Designing a nanobody against a DUF3194 domain-containing protein

The site considered here, on a DUF3194 domain-containing protein from the TACK group, mixes nonpolar side chains with acidic and basic ones across helix, strand and loop. Covering nonpolar surface releases water and generally favors association, but covering a charge or a backbone amide is costly unless it gains a new partner. A binder must do the first without paying too much for the second.

Target sequence: METVEDIGLPELTSEQIEELCSVAEEAARKHVLSKVSPKRIESLNISVETEGTKPVTITVDVEVSLSPIMKNFNVEKLADEAVKEAFSSVEKYLRELKCQSEK

Starting nanobody (VHH): QVQLVESGGGLVQAGGSLRLSCAASESTLSKYYIGWFRQAPGPEREFVATIHWEFGLRYYRNSVKGRFTISRDNAKNTVYLQMNNMKPEDTAVYYCAARRVSSTPDFDYGDYWGQGTQVTVSS

In silico complex, binder last:
């Protein structure tokens, strides 16, 4: 007789949630700065919200405001790209965390 | 190889709510973002929201934040879009799309698409 288990994101501690938020924020910020000079950025707000405990759902939001001199720059696309980089980094973190917990 | 079927579209008054569903045929969705796009007459198709199936990572277009919520039901292989406080500018054909996680970083692209469902918001 085999036991059926839900395999998914492990329950995160508050310290792991803080580290996850830092991972997401750092990846998103790095991407934005790779595309746009800090001199041209009026504001950069990166928020990472978590909901639930098992499974935890995670919402990443990037808001970028650029200098008016950048009027032809596609800010929405830049934010989308930054979120994608944040997601890639978070996925790597979570897979590594999942692998460690199974040791 | 992923087939997507949308449902839940219709007519709603401004300020109202509507829930869209996207049922997926593929039993293994862990490699995908599943999300919603919409196309109104004139402007090009635009991204609305997406969810990473395995890890529950969610992202929203700014204009729908706080009004729309994306969620998933693992048992039914279904993604939902709860649309609250709807506005006439939300009127569009809504498409469900699946995008493989290791694809390009751009959210305005999907690997598989549903047929679309019409949503109309009357003033």
């Amino acid at each position: 007789m085999e036991t059926v288990e839900d395999i998914g994101l492990p329950e995160l501690t508050s310290e792991q949630i803080e580290e996850l938020c830092s991972v997401a924020e750092e990846a998103a910020r790095k991407h934005v700065l790779s595309k746009v000079s800090p001199k041209r950025i009026e504001s950069l707000n990166i928020s990472v919200e978590t909901e639930g405990t098992k499974p935890v759902t995670i919402t990443v939001d990037v808001e970028v405001s650029l200098s008016p001199i950048m009027k032809n720059f596609n800010v929405e696309k830049l934010a989308d790209e930054a979120v994608k980089e944040a997601f890639s980094s978070v996925e790597k973190y979570l897979r590594e965390l999942k692998c460690q917990s199974e040791k | 190889q992923v087939q997507l079927v949308e449902s839940g579209g219709g007519l709603v008054q401004a300020g109202g709510s509507l829930r869209l569903s996207c049922a997926a045929s593929e039993s293994t969705l862990s490699k995908y973002y599943i999300g919603w796009f919409r196309q109104a007459p004139g402007p090009e198709r635009e991204f609305v929201a997406t969810i990473h199936w395995e890890f529950g990572l969610r992202y929203y277009r700014n204009s729908v934040k706080g009004r729309f919520t994306i969620s998933r039901d693992n048992a039914k292989n279904t993604v939902y879009l709860q649309m609250n406080n709807m506005k006439p500018e939300d009127t569009a054909v809504y498409y469900c799309a699946a995008r493989r996680v290791s694809s390009t970083p751009d959210f305005d692209y999907g690997d598989y698409w549903g047929q679309g469902t019409q949503v109309t918001v009357s003033s």

All structures and effects on binding described here come from a computational model, and none has been measured in the laboratory. Residues are numbered sequentially along each chain, not by an antibody convention, and CDR1, CDR2 and CDR3 are the nanobody's variable loops. Substitutions are always in the binder. Each mutant is made from, and compared with, the parent sequence, meaning the best design up to that point.

1. The first mutant is F55Y/S102P. F55, in CDR2, lies against target L9, E91, L94 and R95, while S102, in CDR3, has no lasting contact. The mutant scores level with the parent sequence, which is retained. Y55 keeps the contacts with target L9, E91 and L94 but not R95, and P102 stays clear. Binder T104 settles against target K84 as binder F107 leaves target F87. The pocket appears to accept either aromatic ring.

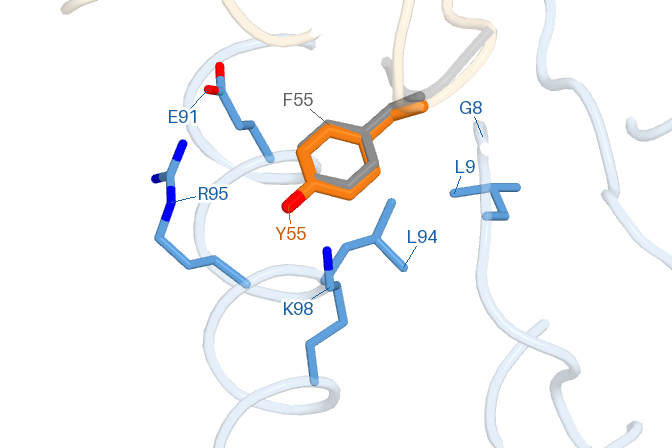
F55Y beside target L9, E91, L94 and R95, with the old side chain gray, the new one orange and target residues blue. These views use one predicted model apiece and draw its polar contacts as dashes; the text goes by what most predictions agree on, which may be fewer bonds.

2. K31R/S102P alters a CDR1 lysine and the same CDR3 serine, neither regularly in touch with the target. Binding is predicted to be weaker. R31 now meets target R95, bringing positive charges together. Binder H52 and V101 gain contacts with target E91, but binder R58 loses its packing against target T59, and binder F107 leaves D80 and V83. Since the previous mutant tolerates S102P, charge repulsion is the likelier cause.

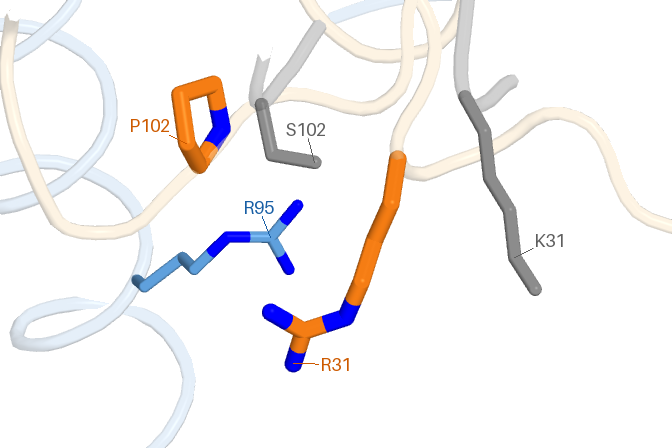
K31R/S102P, shown with target R95.

3. F55W/L57I/F107Y changes three nonpolar contact residues. F55 occupies the pocket by target L9 and L94, L57 in CDR2 touches target I58, F87 and V90, and F107 in CDR3 covers target D80, V83, K84 and F87. The combination is expected to reduce affinity. The model cannot place this mutant reliably, so its contacts are unknown. A larger ring, a shifted branch point or an added hydroxyl could each spoil a close fit.

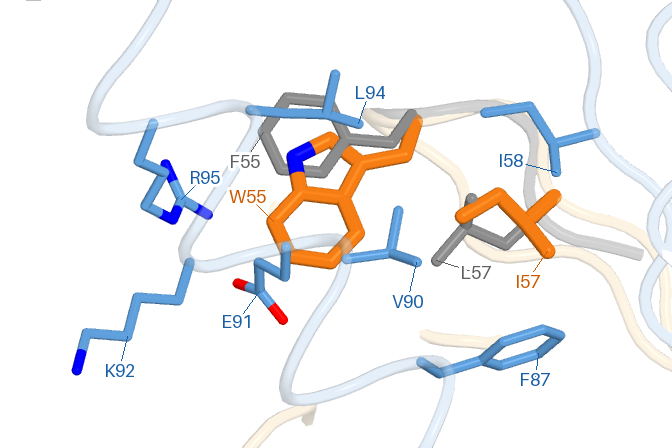
F55W and L57I laid onto the parent's pose, near target I58, F87, V90 and L94.

4. In R58G/V101I, the CDR3 valine only grazes target K84 and E91, whereas the CDR2 arginine is heavily engaged. Its backbone hydrogen-bonds to that of target I58 and V60, and it also forms a salt bridge with target E51 and a hydrogen bond with T59. The mutant scores below the parent sequence, and no dependable binding mode emerges. Glycine removes the side chain and loosens the backbone, which plausibly weakens pairing with the target strand, although V101I may contribute.

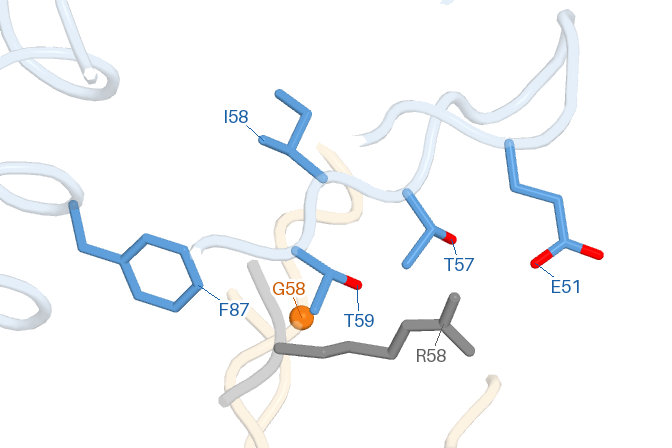
R58G beside target E51, T57, I58 and T59.

5. F55Y/R99Y again alters the ring next to target L9, E91, L94 and R95, this time with a CDR3 arginine that makes no persistent contact. The mutant is predicted to bind more tightly and becomes the parent sequence. Y55 sits as it does in mutant 1, and Y99 stays off the target. Binder Y33 gains packing and a hydrogen bond with target E91, and binder R61 gains a salt bridge with target D80. F55Y brings no gain in its earlier pairing, so R99Y may help indirectly, perhaps by reshaping CDR3, but neither is tested alone.

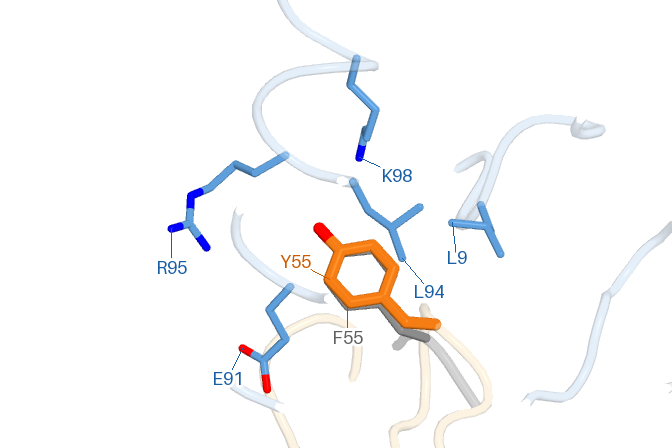
F55Y among target L9, E91, L94, R95 and K98.

6. Next comes Y33R/L57V/Y59R. Y33, in CDR1, touches target F87 and hydrogen-bonds to E91, and L57 meets target I58, F87 and V90. Y59, in CDR2, lies over target D80, V83 and F87 and hydrogen-bonds to D80. These substitutions are predicted to diminish binding sharply, and the model finds no convincing complex. Arginines might seem suited to the nearby acids, but all three original side chains surround target F87. Exchanging rings for charges while shortening the leucine probably strips away that nonpolar cover.

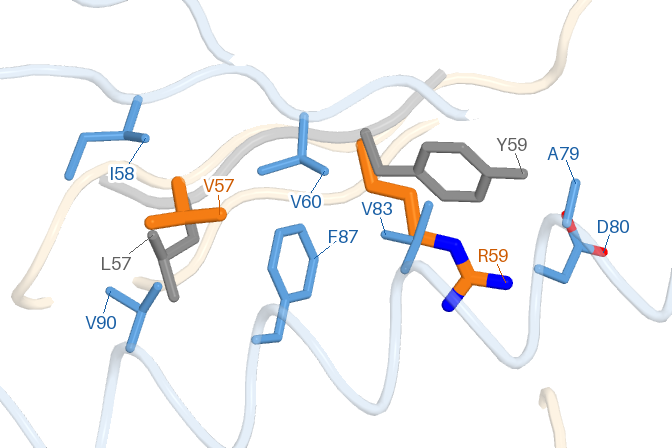
Y59R and L57V laid onto the parent's pose, near target I58, D80, V83, F87 and V90.

7. Y33F/Y59F/V101Q removes the hydroxyls that bond to target E91 and D80, and replaces a valine that in this parent rests against target K84, F87 and S88. The mutant is predicted to bind more weakly. The nanobody shifts: F33 stays by target F87 and E91, F59 moves to target I58, F87 and V90, and Q101 keeps only S88. Binder F47 and T50 come into contact, but binder L57 leaves target I58 and F87, and binder G56 loses its backbone hydrogen bond to target I58. The hydroxyls may fix the orientation in a way that rings alone cannot.

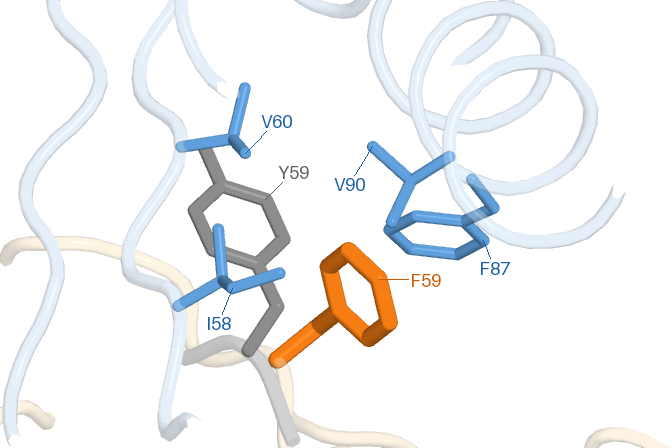
Y59F with the old binder laid onto the new pose, beside target I58, V60, F87 and V90.

8. Y33W/R58H enlarges the ring against target F87 and E91 and replaces the arginine that runs along target T57 and T59 and reaches E51. The mutant scores far below the parent sequence, with no trustworthy placement on the target. Tryptophan cannot reproduce the tyrosine hydroxyl's geometry, and histidine may fit the strand poorly. Their effects cannot be separated.

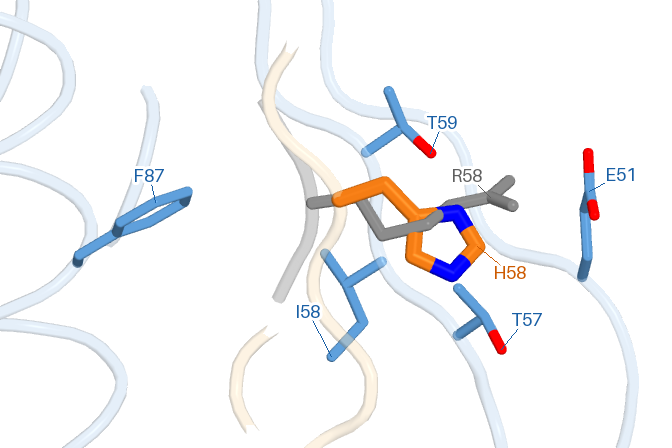
R58H laid onto the parent's pose, next to target E51, T57, I58 and T59.

9. R58I/F107I replaces that same arginine, along with a phenylalanine that no longer holds a stable contact in this parent. The pair is expected to enhance affinity and is carried forward. Binder I58 keeps the backbone hydrogen bonds to target I58 and V60 and lies against T57 and T59, while I107 remains away from the target. Binder W53 and N74 reach target I7 and binder E54 rests against K98, though binder V101 leaves target F87. The salt bridge to target E51 is thus dispensable. Isoleucine, branched at its β-carbon, favors extended backbones and may steady the strand pairing, but F107I could share the credit.

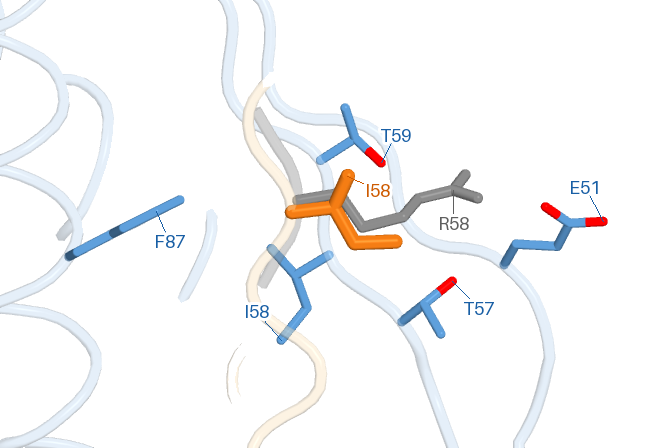
R58I alongside target E51, T57, I58 and T59.

10. In W53T/S102P/Y109G, the CDR2 tryptophan touches target I7, the serine now touches target K84, and the CDR3 tyrosine has no regular partner. This mutant scores above the parent sequence and replaces it. Neither T53 nor G109 engages the target, and P102 lies against target S88. Binder R72 gains a hydrogen bond to the backbone of target V56, while binder N74 leaves I7. Proline may stiffen CDR3 usefully here, but its earlier appearances bring no gain, and the contacts do not clearly explain the improvement.

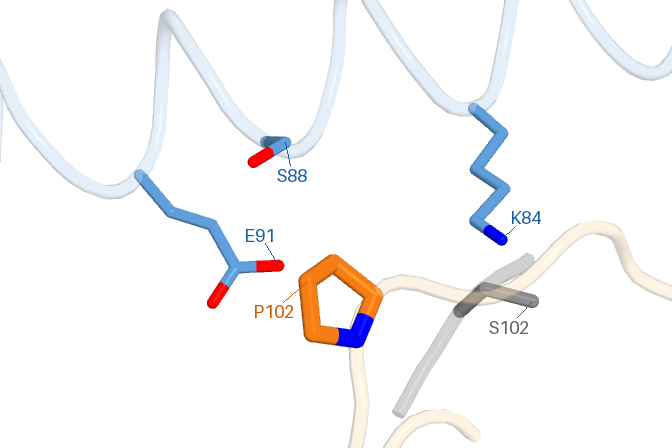
S102P near target K84, S88 and E91.

11. L57I/Y59F makes two conservative changes, to the leucine against target I58, F87 and V90 and to the tyrosine bonded to target D80. A large loss of affinity is predicted, and the binding mode becomes uncertain. Both substitutions also occur in earlier mutants that score below their parents. Nonpolar character alone seems insufficient: the leucine's shape, the tyrosine's hydroxyl or both probably matter.

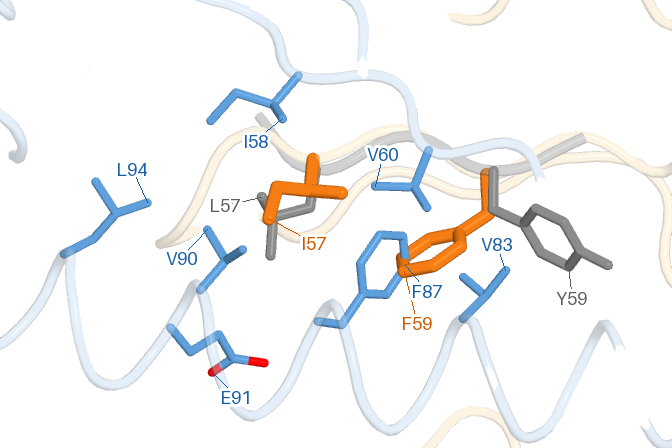
Y59F and L57I laid onto the parent's pose, among target I58, V83, F87 and V90.

12. I58L/S103G changes the isoleucine lying along target T57 and T59 and a CDR3 serine that brushes target K84. The substitutions are expected to reduce affinity. L58 preserves the packing and backbone bonds, and G103 still skims K84. Binder P102 gains target F87, but binder R61 loses packing against target E76 and its salt bridge with D80, and binder T104 leaves K84. Leucine's lower strand preference or glycine's flexibility may be responsible, though the local contacts reveal neither.

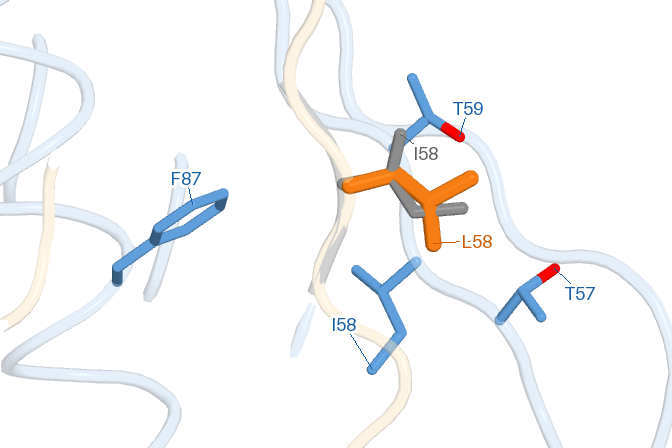
I58L beside target T57, I58 and T59.

13. E54K/G56T alters two CDR2 residues: E54 forms a salt bridge with target K98, and G56 bonds through its backbone to target I58. The mutant is predicted to bind much more weakly. K54 now faces target K98 with the same charge, while T56 keeps the backbone bond and touches target T57. Binder P102 gains target K84, but binder R72 loses P55 and V56, and the bridge from binder R61 to target D80 disappears. Turning attraction into repulsion is the simplest explanation, and threonine may also strain a backbone suited to glycine.

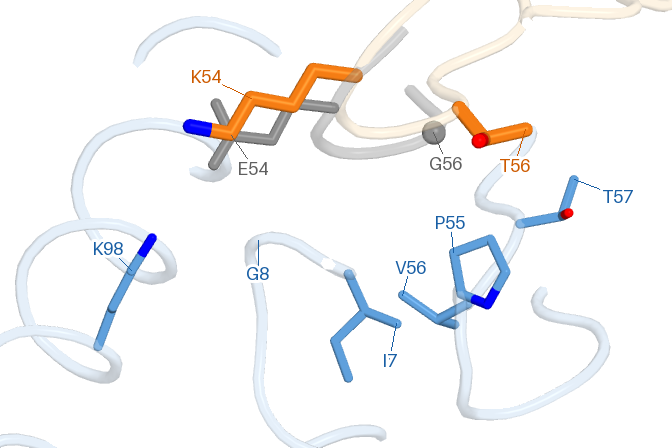
E54K/G56T near target P55, V56, T57 and K98.

14. V101T/P105G replaces two CDR3 residues that have no consistent target contact in this parent. The change is predicted to boost binding, and the mutant becomes the parent sequence. T101 stays clear, and G105 only just reaches target D80. Their neighbors gain more: binder P102 rests against target K84 and F87, and binder T104 hydrogen-bonds to the backbone of D80, although binder R72 loses its bond to V56. Exchanging proline for glycine may let the loop settle against the helix, with the role of V101T unresolved.

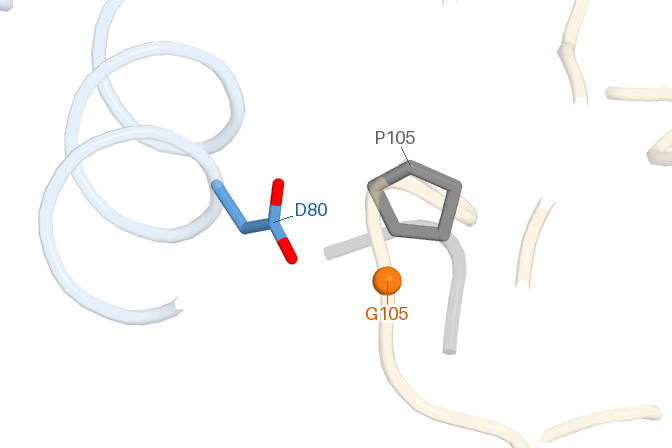
P105G next to target D80.

15. I58R/P102S/G105P restores three starting residues. In the parent, binder I58 pairs with the target strand, P102 touches target K84 and F87, and G105 skims D80. Predicted affinity falls steeply. R58 retains target T57 and the backbone bond to target I58, but loses T59 and V60. S102 hydrogen-bonds to target S88 and the K84 backbone, and P105 meets K84, yet binder T104 loses its bond to D80, and binder R61 and K65 lose packing against target E76 and D61. The new polar contacts apparently cannot offset a shorter strand pairing and a rearranged loop.

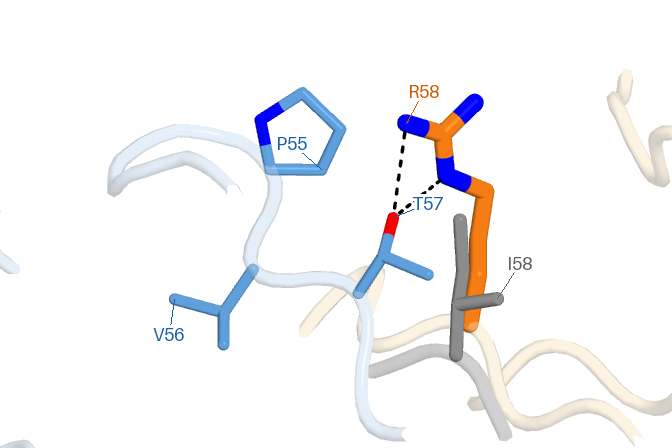
I58R with the old binder laid onto the new pose, near target P55, V56 and T57.

16. Y55G/G56M removes the ring against target L9, E91 and L94 and adds a long side chain to the glycine bonded to target I58. The mutant scores well below the parent sequence, and the model settles on no credible arrangement. The pocket is presumably left empty, and methionine may disturb the adjoining turn.

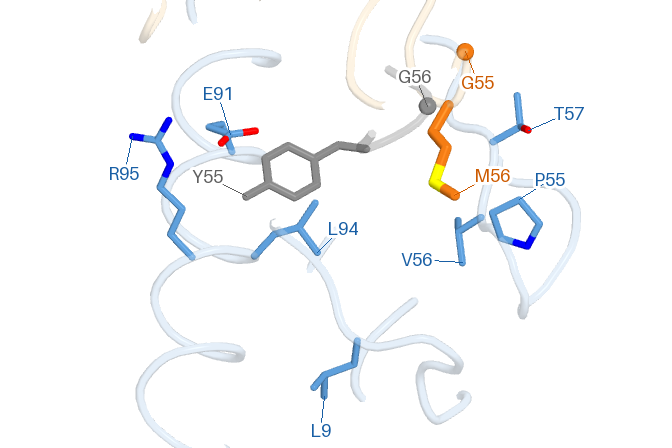
Y55G/G56M near target L9, V56, T57, E91 and L94.

17. Y59I/G105K replaces the tyrosine spanning target D80, V83 and F87 and the glycine at the edge of D80. It is expected to reduce affinity greatly, and the complex cannot be modelled with confidence. Isoleucine lacks both the reach and the hydroxyl of tyrosine. Lysine could in principle pair with target D80, but it also restricts the loop's backbone.

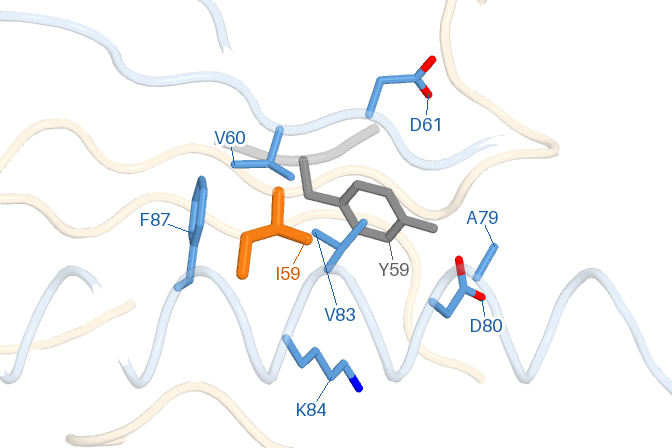
Y59I among target V60, D80, V83, K84 and F87.

18. Y59V/G105F changes the same two residues beside target D80, to a small branched side chain and an aromatic ring. Here too the mutant is predicted to bind far more weakly, with no reliable pose. Every mutant lacking Y59 scores below its parent, which suggests that the ring and hydroxyl work together, although each carries other substitutions as well.

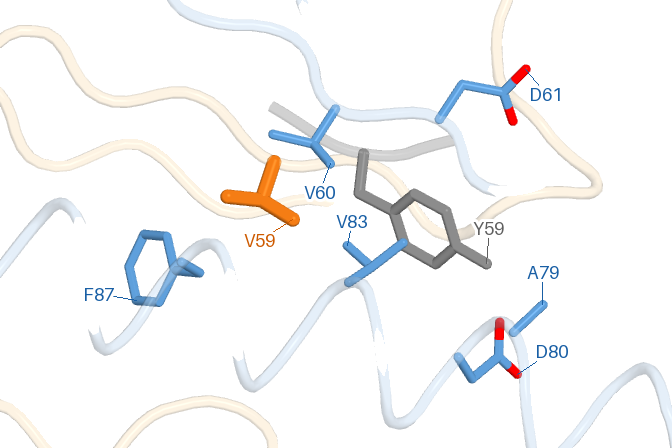
Y59V beside target D80, V83 and F87.

The best design is mutant 14, which is predicted to bind far more tightly than the starting nanobody and has a confidently modelled interface. It carries W53T/F55Y/R58I/R99Y/V101T/S102P/P105G/F107I/Y109G.

Final sequence: QVQLVESGGGLVQAGGSLRLSCAASESTLSKYYIGWFRQAPGPEREFVATIHTEYGLIYYRNSVKGRFTISRDNAKNTVYLQMNNMKPEDTAVYYCAAYRTPSTGDIDGGDYWGQGTQVTVSS

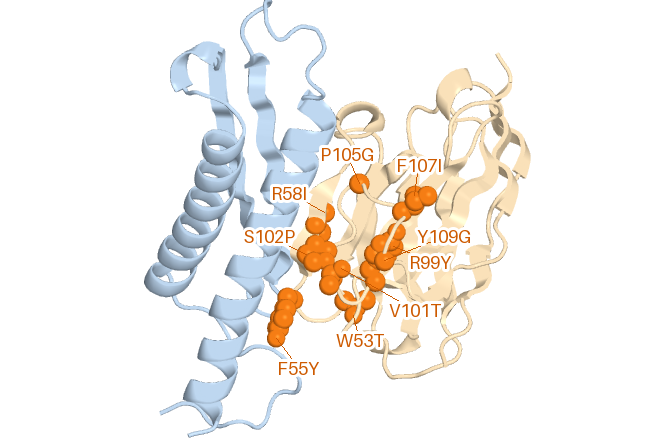
The final complex, with the target pale blue, the binder pale orange and side chains that differ from the start as orange spheres.

Against this target, the predictions favor a CDR2 that pairs with the strand backbone at target I58 and V60, using glycine at binder position 56 and isoleucine at 58. They favor nonpolar cover around target F87 from binder L57, Y33 and Y59, with the tyrosine hydroxyls anchored on target E91 and D80, and a tyrosine or phenylalanine at binder position 55 against target L9 and L94. Around this core, charges are best complemented: binder E54 with target K98, binder R61 with target E76 and D80, and binder K65 with target D61. In CDR3, proline at 102, threonine at 104 and glycine at 105 appear to suit the helix.

The models disfavor positive charge near target R95 or K98, replacement of either anchoring tyrosine, β-branched residues at binder position 57, and glycine at 55 or 58. Because every mutant combines substitutions, these preferences remain inferences, strongest where several mutants agree.